The target is a bacterial protein-glutamate methylesterase.

Target sequence: MDRQIRDIVVVAASAGGVQALQRLVSQLPADLAATLFVVVHIGTNRPSLLPHLLSRAGPIPAYHPVHGQPIERGRIYVAPPDLHMRLQPGAIHLDRGPKVRHTRPAADPLFESAAATYGARTVGVVLTGGDFDATAGARAIKAQGGLIIVQQPHEAEAPSMPLSALRDDHPDHILHIDDMPSLLVDLAEGM

Starting minibinder: SKGPGEYTAKELIDMLEKNGKEVVEDAKNAKNEEELDATAEDVIFVVAQMKMSGQEITEPKDQARLQKIYDKETKRMRDAVAEKRAQ

Here is the predicted structure of the unmutated complex.
């Protein structure tokens, strides 16, 4: 029986998803055998306190990576303001490539690069948000054998993003936030 | 790097006032509905992260100072977006 380790977790939310993100990371175990990469859509170059907030909320330290950041297990990397975050083998690439759906950072550059680099190891998580679209990135992840988890739309404060992901795709899981931590642990361990 | 409780009320107030000024300017300069929608999403982000950061502040006088500025800047940002949409 082939077990697939799924330890590259890419998370997307719009600005309305900060509380959902905090709730998710607060419930993750300190020894999670995965790395999280987070994009929260913000309009422009606003200062972000997300690394501080996420590090305080749960046991896994969160950072804004620098360009070329080596990827370490058991870390949360939050895309810095006004830079796209892309994954390369073992490292994070940051750039000021064109805005995607008027935002930078954006989910699709992160999700697509994760799919291209890590294939079936990739888990895409789509959380509550406004009119924010991660459909292309979610499709890329599924095409490479990864999994897509979408937050239950009735739980979302701004359900348009989770509803958009459901419209055109069949996510592997639709879950309440509180059900995601145990799944992410299982996926990181190949279960 | 800063740990929990390392941001002071003054630092949060300064960030909130700076964000408020910038959001008001962005709303005034929005060229179309898409740019204005992005600015409205920025308001949601600023409001959420400042509310959550403010929970780290324990001194009552500092809590009161921060709450006053938070209410003022939240209203200022929301009003700027609403005013632009009415044009």
């Amino acid at each position: 029986m082939d077990r697939q380790i799924r330890d590259i977790v890419v998370v997307a939310a719009s600005a309305g998803g900060v509380q959902a993100l905090q709730r998710l990371v607060s419930q993750l175990p300190a020894d999670l055998a995965a790395t999280l990469f987070v994009v929260v859509h913000i309009g422009t170059n606003r200062p972000s306190l997300l690394p501080h907030l996420l590090s305080r909320a749960g046991p896994i330290p969160a950072y804004h990576p620098v360009h070329g950041q080596p990827i370490e297990r058991g870390r949360i990397y939050v895309a810095p303001p006004d830079l796209h975050m892309r994954l390369q083998p073992g490292a994070i690439h940051l750039d000021r490539g064109p805005k995607v759906r008027h935002t930078r950072p954006a989910a699709d550059p992160l999700f697509e690069s994760a799919a291209a680099t890590y294939g079936a190891r990739t888990v895409g998580v789509v959380l509550t948000g406004g009119d924010f679209d991660a459909t292309a990135g979610a499709r890329a992840i599924k095409a490479q054998g990864g999994l897509i988890i979408v937050q239950q739309p009735h739980e979302a404060e701004a359900p348009s993003m989770p509803l958009s992901a459901l419209r055109d795709d069949h996510p592997d899981h639709i879950l309440h936030i509180d059900d995601m931590p145990s799944l992410l642990v299982d996926l990181a361990e190949g279960m | 790097s800063k740990g929990p409780g390392e941001y002071t009320a003054k630092e949060l107030i300064d960030m909130l006032e700076k964000n408020g000024k910038e959001v008001v300017e962005d709303a005034k300069n929005a060229k179309n509905e898409e740019e204005l929608d992005a600015t409205a999403e920025d308001v949601i982000f600023v409001v959420a992260q400042m509310k959550m950061s403010g929970q780290e502040i324990t001194e009552p006088k500092d809590q009161a100072r921060l709450q006053k500025i938070y209410d003022k800047e939240t209203k200022r940002m929301r009003d700027a977006v609403a005013e632009k949409r009415a044009q």

Every structure and binding outcome we discuss is computed, and none is measured.

## Candidate 1: Glu56Arg

Relative to the parent sequence, our best binder so far, Glu56Arg makes the predicted interaction weaker. On the binder's second helix, Glu56 hydrogen-bonds to target His52 and forms a salt bridge with target Arg56. Arginine loses both and brings like charges together, which probably explains the cost.

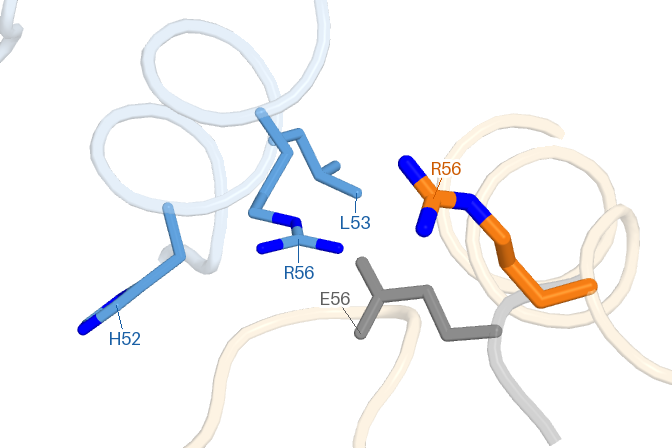
Glu56Arg, with the old side chain gray, the new one orange, and target His52, Leu53 and Arg56 blue. These views use one predicted model apiece and draw its polar contacts as dashes; some don't hold up in repeat predictions, and the text doesn't count them.

## Candidate 2: Asp26Glu and Phe45Arg

According to the structural model, Asp26Glu with Phe45Arg sharply decreases binding. In the parent, Asp26 on the first helix pairs with target Arg46, while Phe45 on the second rests against target Ala15, Val18, Val40 and Ile42. The candidate cannot be placed reliably. A charge on that hydrophobic patch is a plausible culprit, but we cannot separate the swaps.

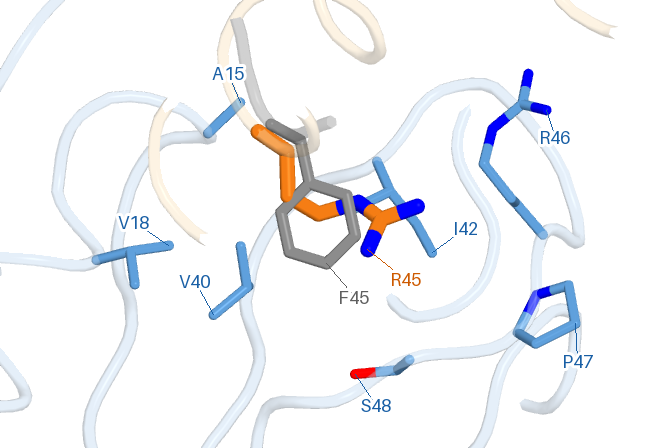
Phe45Arg beside target Ala15, Val18, Val40 and Ile42.

## Candidate 3: Glu34Val and Ala38Leu

Glu34Val and Ala38Leu bring a large predicted loss in complex formation. On the second helix, Glu34 hydrogen-bonds to target His102, and Ala38 grazes target Gly43. Valine's side chain cannot make that bond, and leucine may be too bulky, but there is no trustworthy complex to check.

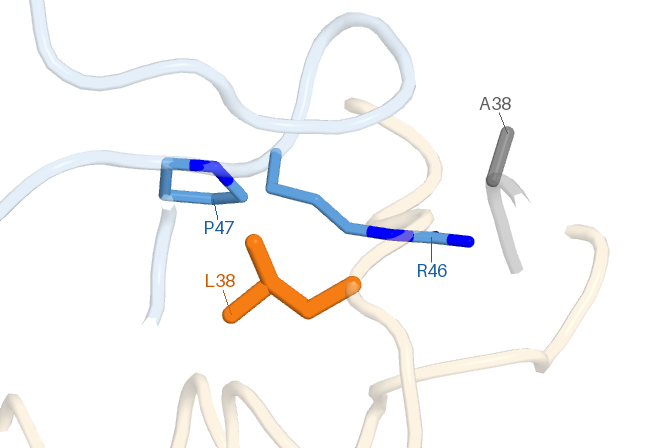
Ala38Leu overlaid on the parent's pose, near target Arg46 and Pro47.

## Candidate 4: Glu34Thr and Gln49Lys

Compared with the parent sequence, Glu34Thr and Gln49Lys make the modelled interaction much weaker. The swaps endanger the bond to target His102 and those from Gln49, on the second helix, to the target backbone at Pro47 and Leu49. With no dependable binding arrangement, the cause stays open.

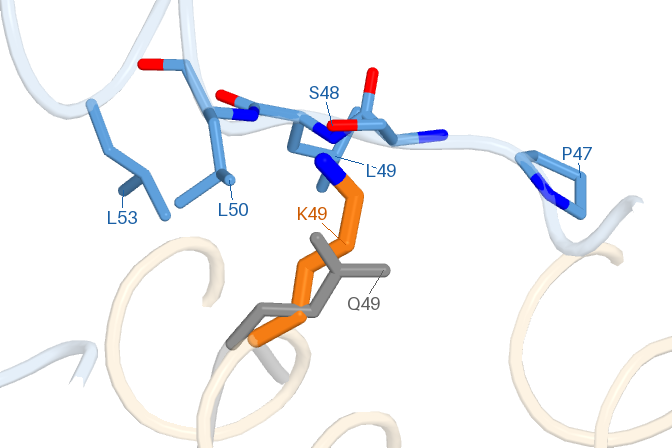
Gln49Lys overlaid on the parent's pose, near target Pro47, Ser48 and Leu49.

## Candidate 5: Glu6Asn

The model says Glu6Asn greatly increases binding. In the binder's N-terminal loop, Glu6 has no stable partner, and asparagine only brushes target His52. Elsewhere, binder Pro4 gains contact with target Tyr63, the binder's Tyr7 backbone bonds to target His52, and binder Leu12 meets target Leu49. The benefit seems indirect, perhaps from a better-seated loop. This becomes our parent sequence.

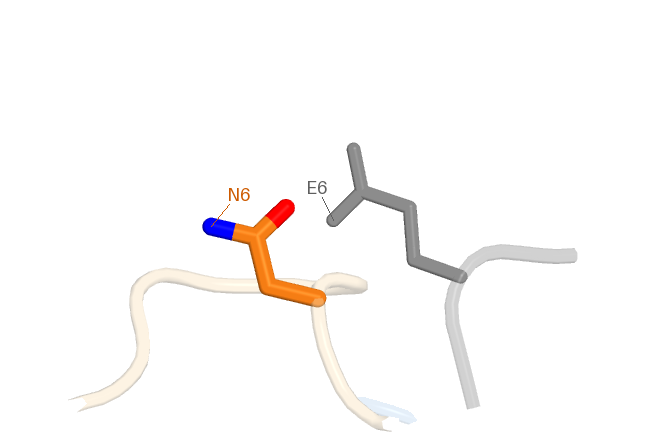
Glu6Asn, with the old binder overlaid on the new pose and no target residue near enough to draw.

## Candidate 6: Asp42Glu

For Asp42Glu, the computed consequence is a large loss of binding. On the second helix, both acids engage target Thr44 and Arg46, but the longer glutamate misses the hydrogen bond to target Gly43's backbone. The contacts just gained by binder Pro4, Tyr7 and Leu12 also vanish, suggesting that the extra length disturbs this particular parent's fit.

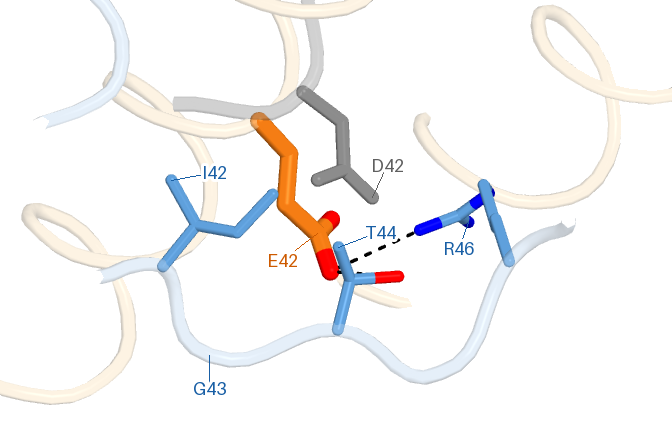
Asp42Glu beside target Gly43, Thr44 and Arg46.

## Candidate 7: Gly5Tyr

Against the parent sequence, Gly5Tyr makes the predicted interaction far weaker. Glycine skims target His52, Ser55 and Arg56. Tyrosine gains a backbone hydrogen bond to that histidine, but binder Tyr7 loses its own, and binder Pro4 leaves target Tyr63. The loop may need glycine's flexibility.

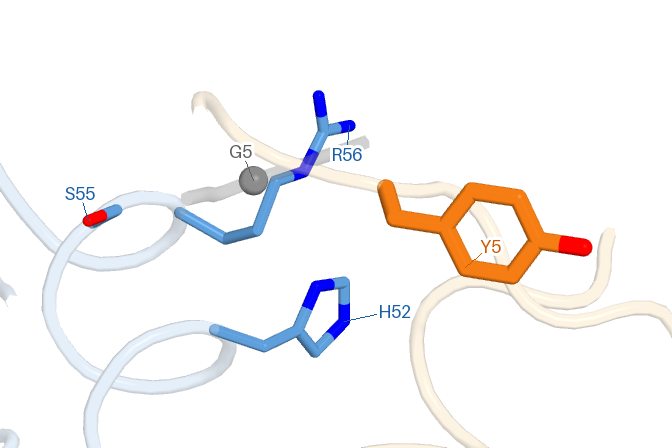
Gly5Tyr near target His52, Ser55 and Arg56.

## Candidate 8: Tyr7Arg and Leu16Tyr

In the model, Tyr7Arg with Leu16Tyr greatly decreases binding. Arginine keeps Tyr7's contact with target Leu49 but loses its packing and backbone bond with target His52. On the first helix, position 16 lets go of target Leu49. Either change could be responsible.

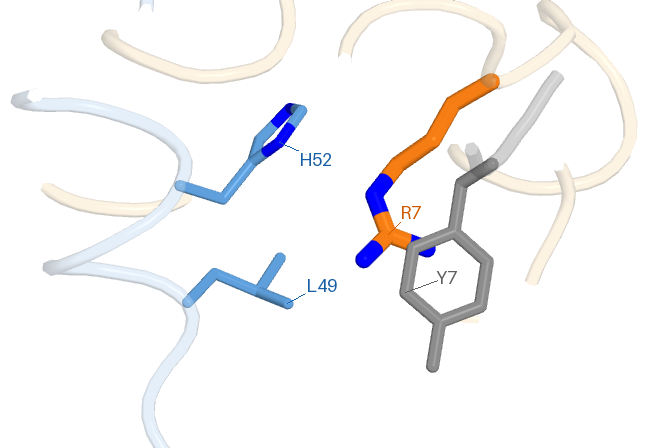
Tyr7Arg near target Leu49 and His52, with the old binder overlaid on the new pose.

## Candidate 9: Val23Ala and Asp26Ala

Val23Ala and Asp26Ala carry a heavy predicted cost for complex formation. Both sit on the first helix facing target Arg46, where valine supplies packing and aspartate a salt bridge. The alanines retain almost none of this, so we infer that holding this arginine matters.

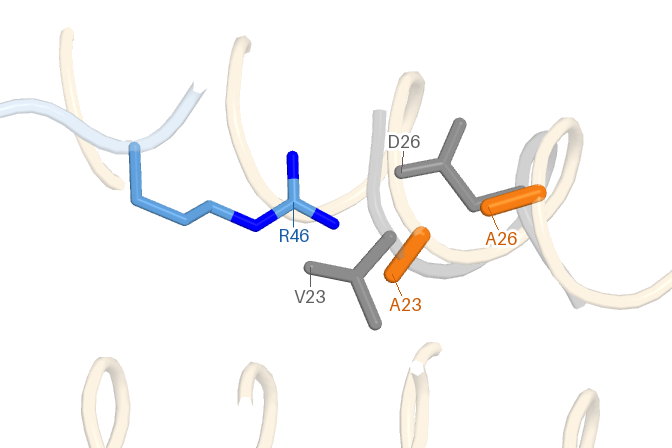
Val23Ala and Asp26Ala near target Arg46, with the old binder overlaid on the new pose.

## Candidate 10: Ser53Met

Relative to the parent sequence, Ser53Met weakens the computed interaction. On the second helix, serine hardly reaches target Leu53, whereas methionine lies against target Leu49, His52 and Leu53. Yet binder Pro4, Tyr7 and Leu12 lose their recently gained contacts, so the added bulk may displace more useful interactions.

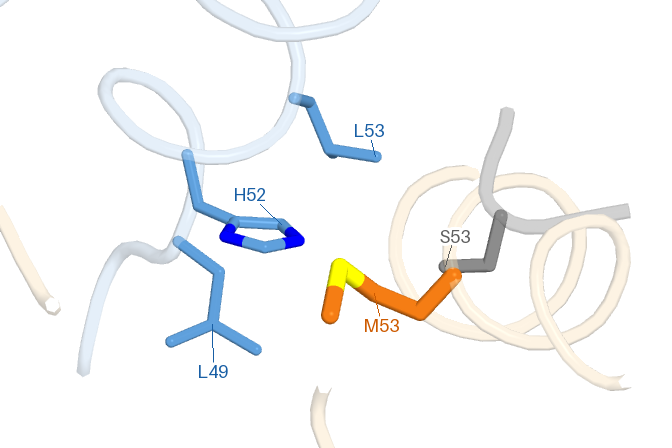
Ser53Met beside target Leu49, His52 and Leu53.

## Candidate 11: Pro4Gln and Phe45Trp

According to the model, Pro4Gln with Phe45Trp strongly decreases binding. Glutamine gives up proline's packing against target Tyr63. Tryptophan keeps the hydrophobic patch and adds target Ser48 and Leu50, but binder Gln55 loses its bond to target Gln22. A looser loop or an oversized ring could each be at fault.

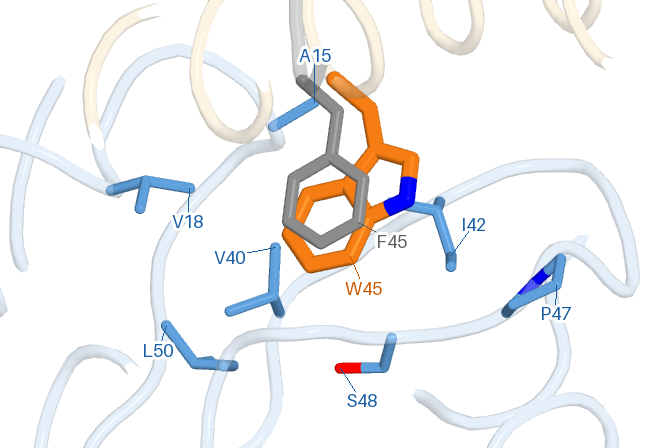
Phe45Trp among target Val18, Val40, Ile42, Ser48 and Leu50.

## Candidate 12: Leu12Gln and Asp42Glu

Leu12Gln and Asp42Glu yield a predicted gain in complex formation. On the first helix, glutamine leaves target Leu53, stays against target Leu49 and His52, and adds a hydrogen bond to the histidine. Binder Pro4 also reaches target Pro61. Binder Glu42 keeps the salt bridge but lacks aspartate's hydrogen bonds to target Gly43 and Thr44.

Asp42Glu alone fares badly on the same parent, so Leu12Gln appears to make the difference, at least alongside glutamate. Both swaps enter the parent sequence.

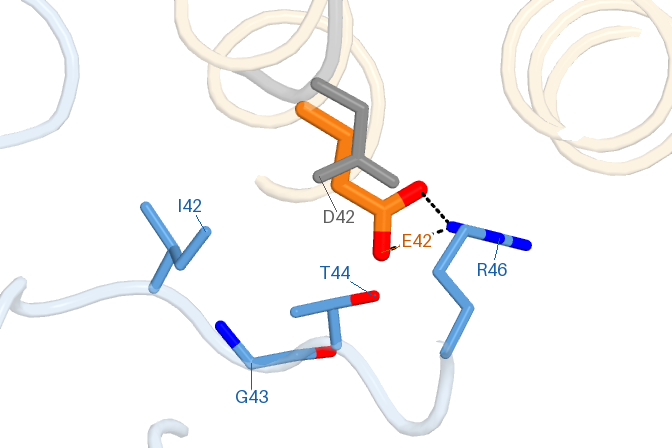
Asp42Glu with target Ile42, Gly43, Thr44 and Arg46.

## Candidate 13: Leu16Tyr

Relative to the new parent, Leu16Tyr makes the predicted interaction neither clearly stronger nor weaker. Both side chains rest on target Leu49, and we keep leucine. This points toward Tyr7Arg as the problem in candidate 8, although the parents differ.

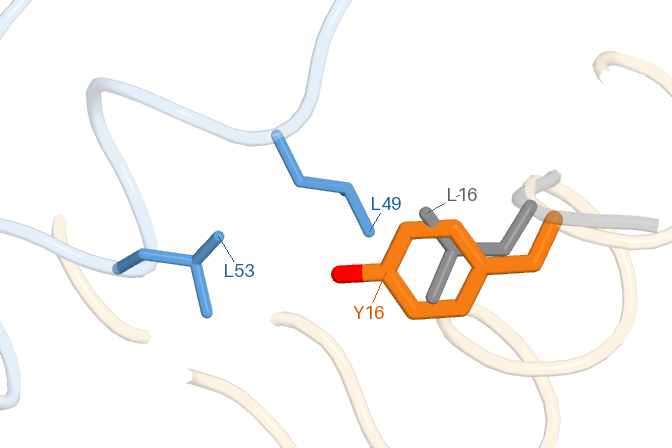
Leu16Tyr beside target Leu49 and Leu53.

## Candidate 14: Val23Thr

The model has Val23Thr decreasing binding steeply. Valine now only grazes target Arg46, while threonine hydrogen-bonds to it, so the local contacts do not explain the result. Farther away, binder Pro4 loses target Pro61 and Tyr63, again hinting at an unseated loop.

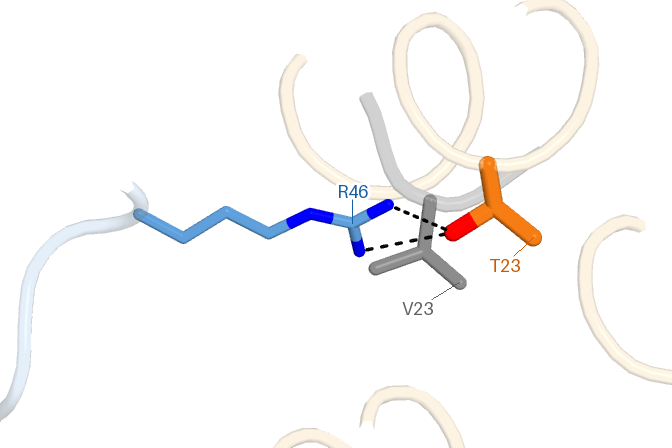
Val23Thr beside target Arg46.

## Candidate 15: Ser53His and Glu56Ile

From Ser53His with Glu56Ile, the expected result is a large loss of binding. Histidine makes fuller contact with target Leu49 and Leu53, but isoleucine forfeits the hydrogen bond to target His52 and the salt bridge to target Arg56. The binder loop's backbone bonds to target His52 also disappear. Extra packing apparently cannot compensate.

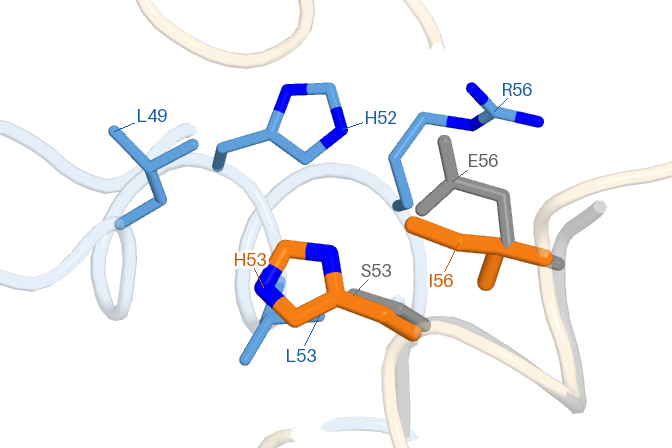
Ser53His and Glu56Ile near target Leu49, His52, Leu53 and Arg56.

## Candidate 16: Ser53Ala

Compared with the parent sequence, Ser53Ala leaves the modelled interaction about as strong. Both small residues sit lightly against target Leu53, which suggests that the hydroxyl contributes little. The parent keeps serine.

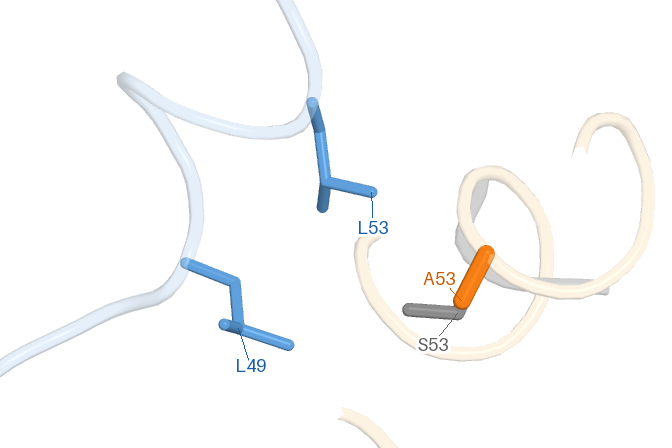
Ser53Ala near target Leu49 and Leu53.

## Candidate 17: Glu56Met

According to the structural model, Glu56Met greatly decreases binding. Methionine still touches target Arg56 but loses the salt bridge and the bond to target His52, while binder Pro4 loses its packing. Every replacement tried here fits the inference that the carboxylate matters.

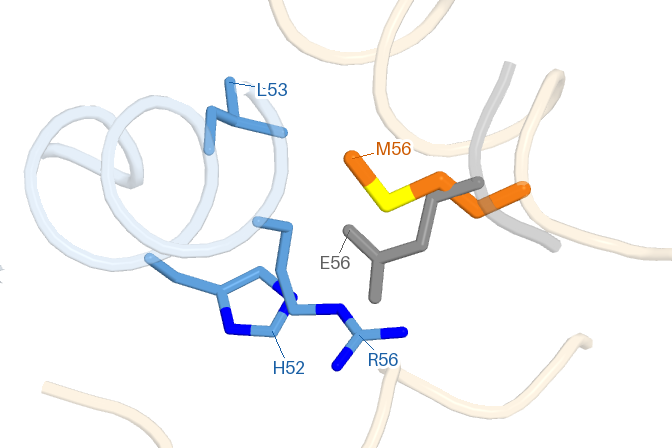
Glu56Met beside target His52, Leu53 and Arg56.

## What this target wants

Our best design is candidate 12, carrying Glu6Asn, Leu12Gln and Asp42Glu. Its interface is modelled with confidence, and its predicted binding is far better than at the start.

Final sequence: SKGPGNYTAKEQIDMLEKNGKEVVEDAKNAKNEEELDATAEEVIFVVAQMKMSGQEITEPKDQARLQKIYDKETKRMRDAVAEKRAQ

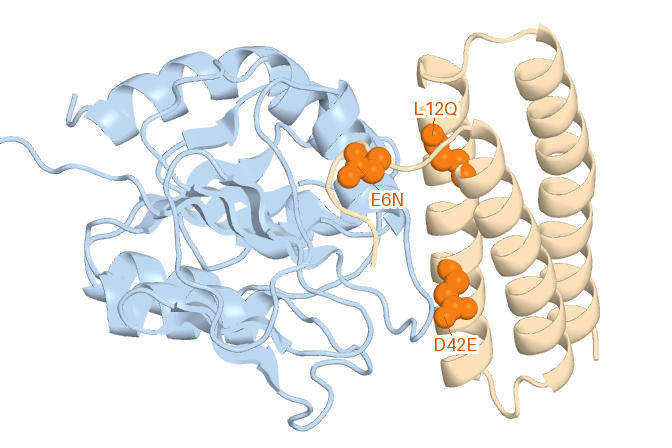
The final complex, with the target pale blue, the binder pale orange, and the side chains changed from the start as orange spheres.

The predictions favor hydrophobic binder residues against the patch around target Val18, supplied here by Phe45 and Met52, with binder Tyr7, Met15 and Leu16 covering target Leu49. They also favor acids facing the target's arginines: binder Glu22, Asp26 and Glu42 at Arg46, and binder Glu56 at Arg56. Target His52 is best served by hydrogen bonds from binder Gln12, Glu56 and the loop backbone, while binder Glu34 and Gln49 provide polar contacts elsewhere.

In the binder's loop, the predictions prefer Pro4, Gly5, Asn6 and Tyr7, and at binder position 53 a small residue. They argue against removing the acid at 56, placing threonine at 23, or lengthening Asp42 without Gln12, and more tentatively against a charge at 45. Above all, they disfavor gaining a local contact at the expense of the loop's hold on the target.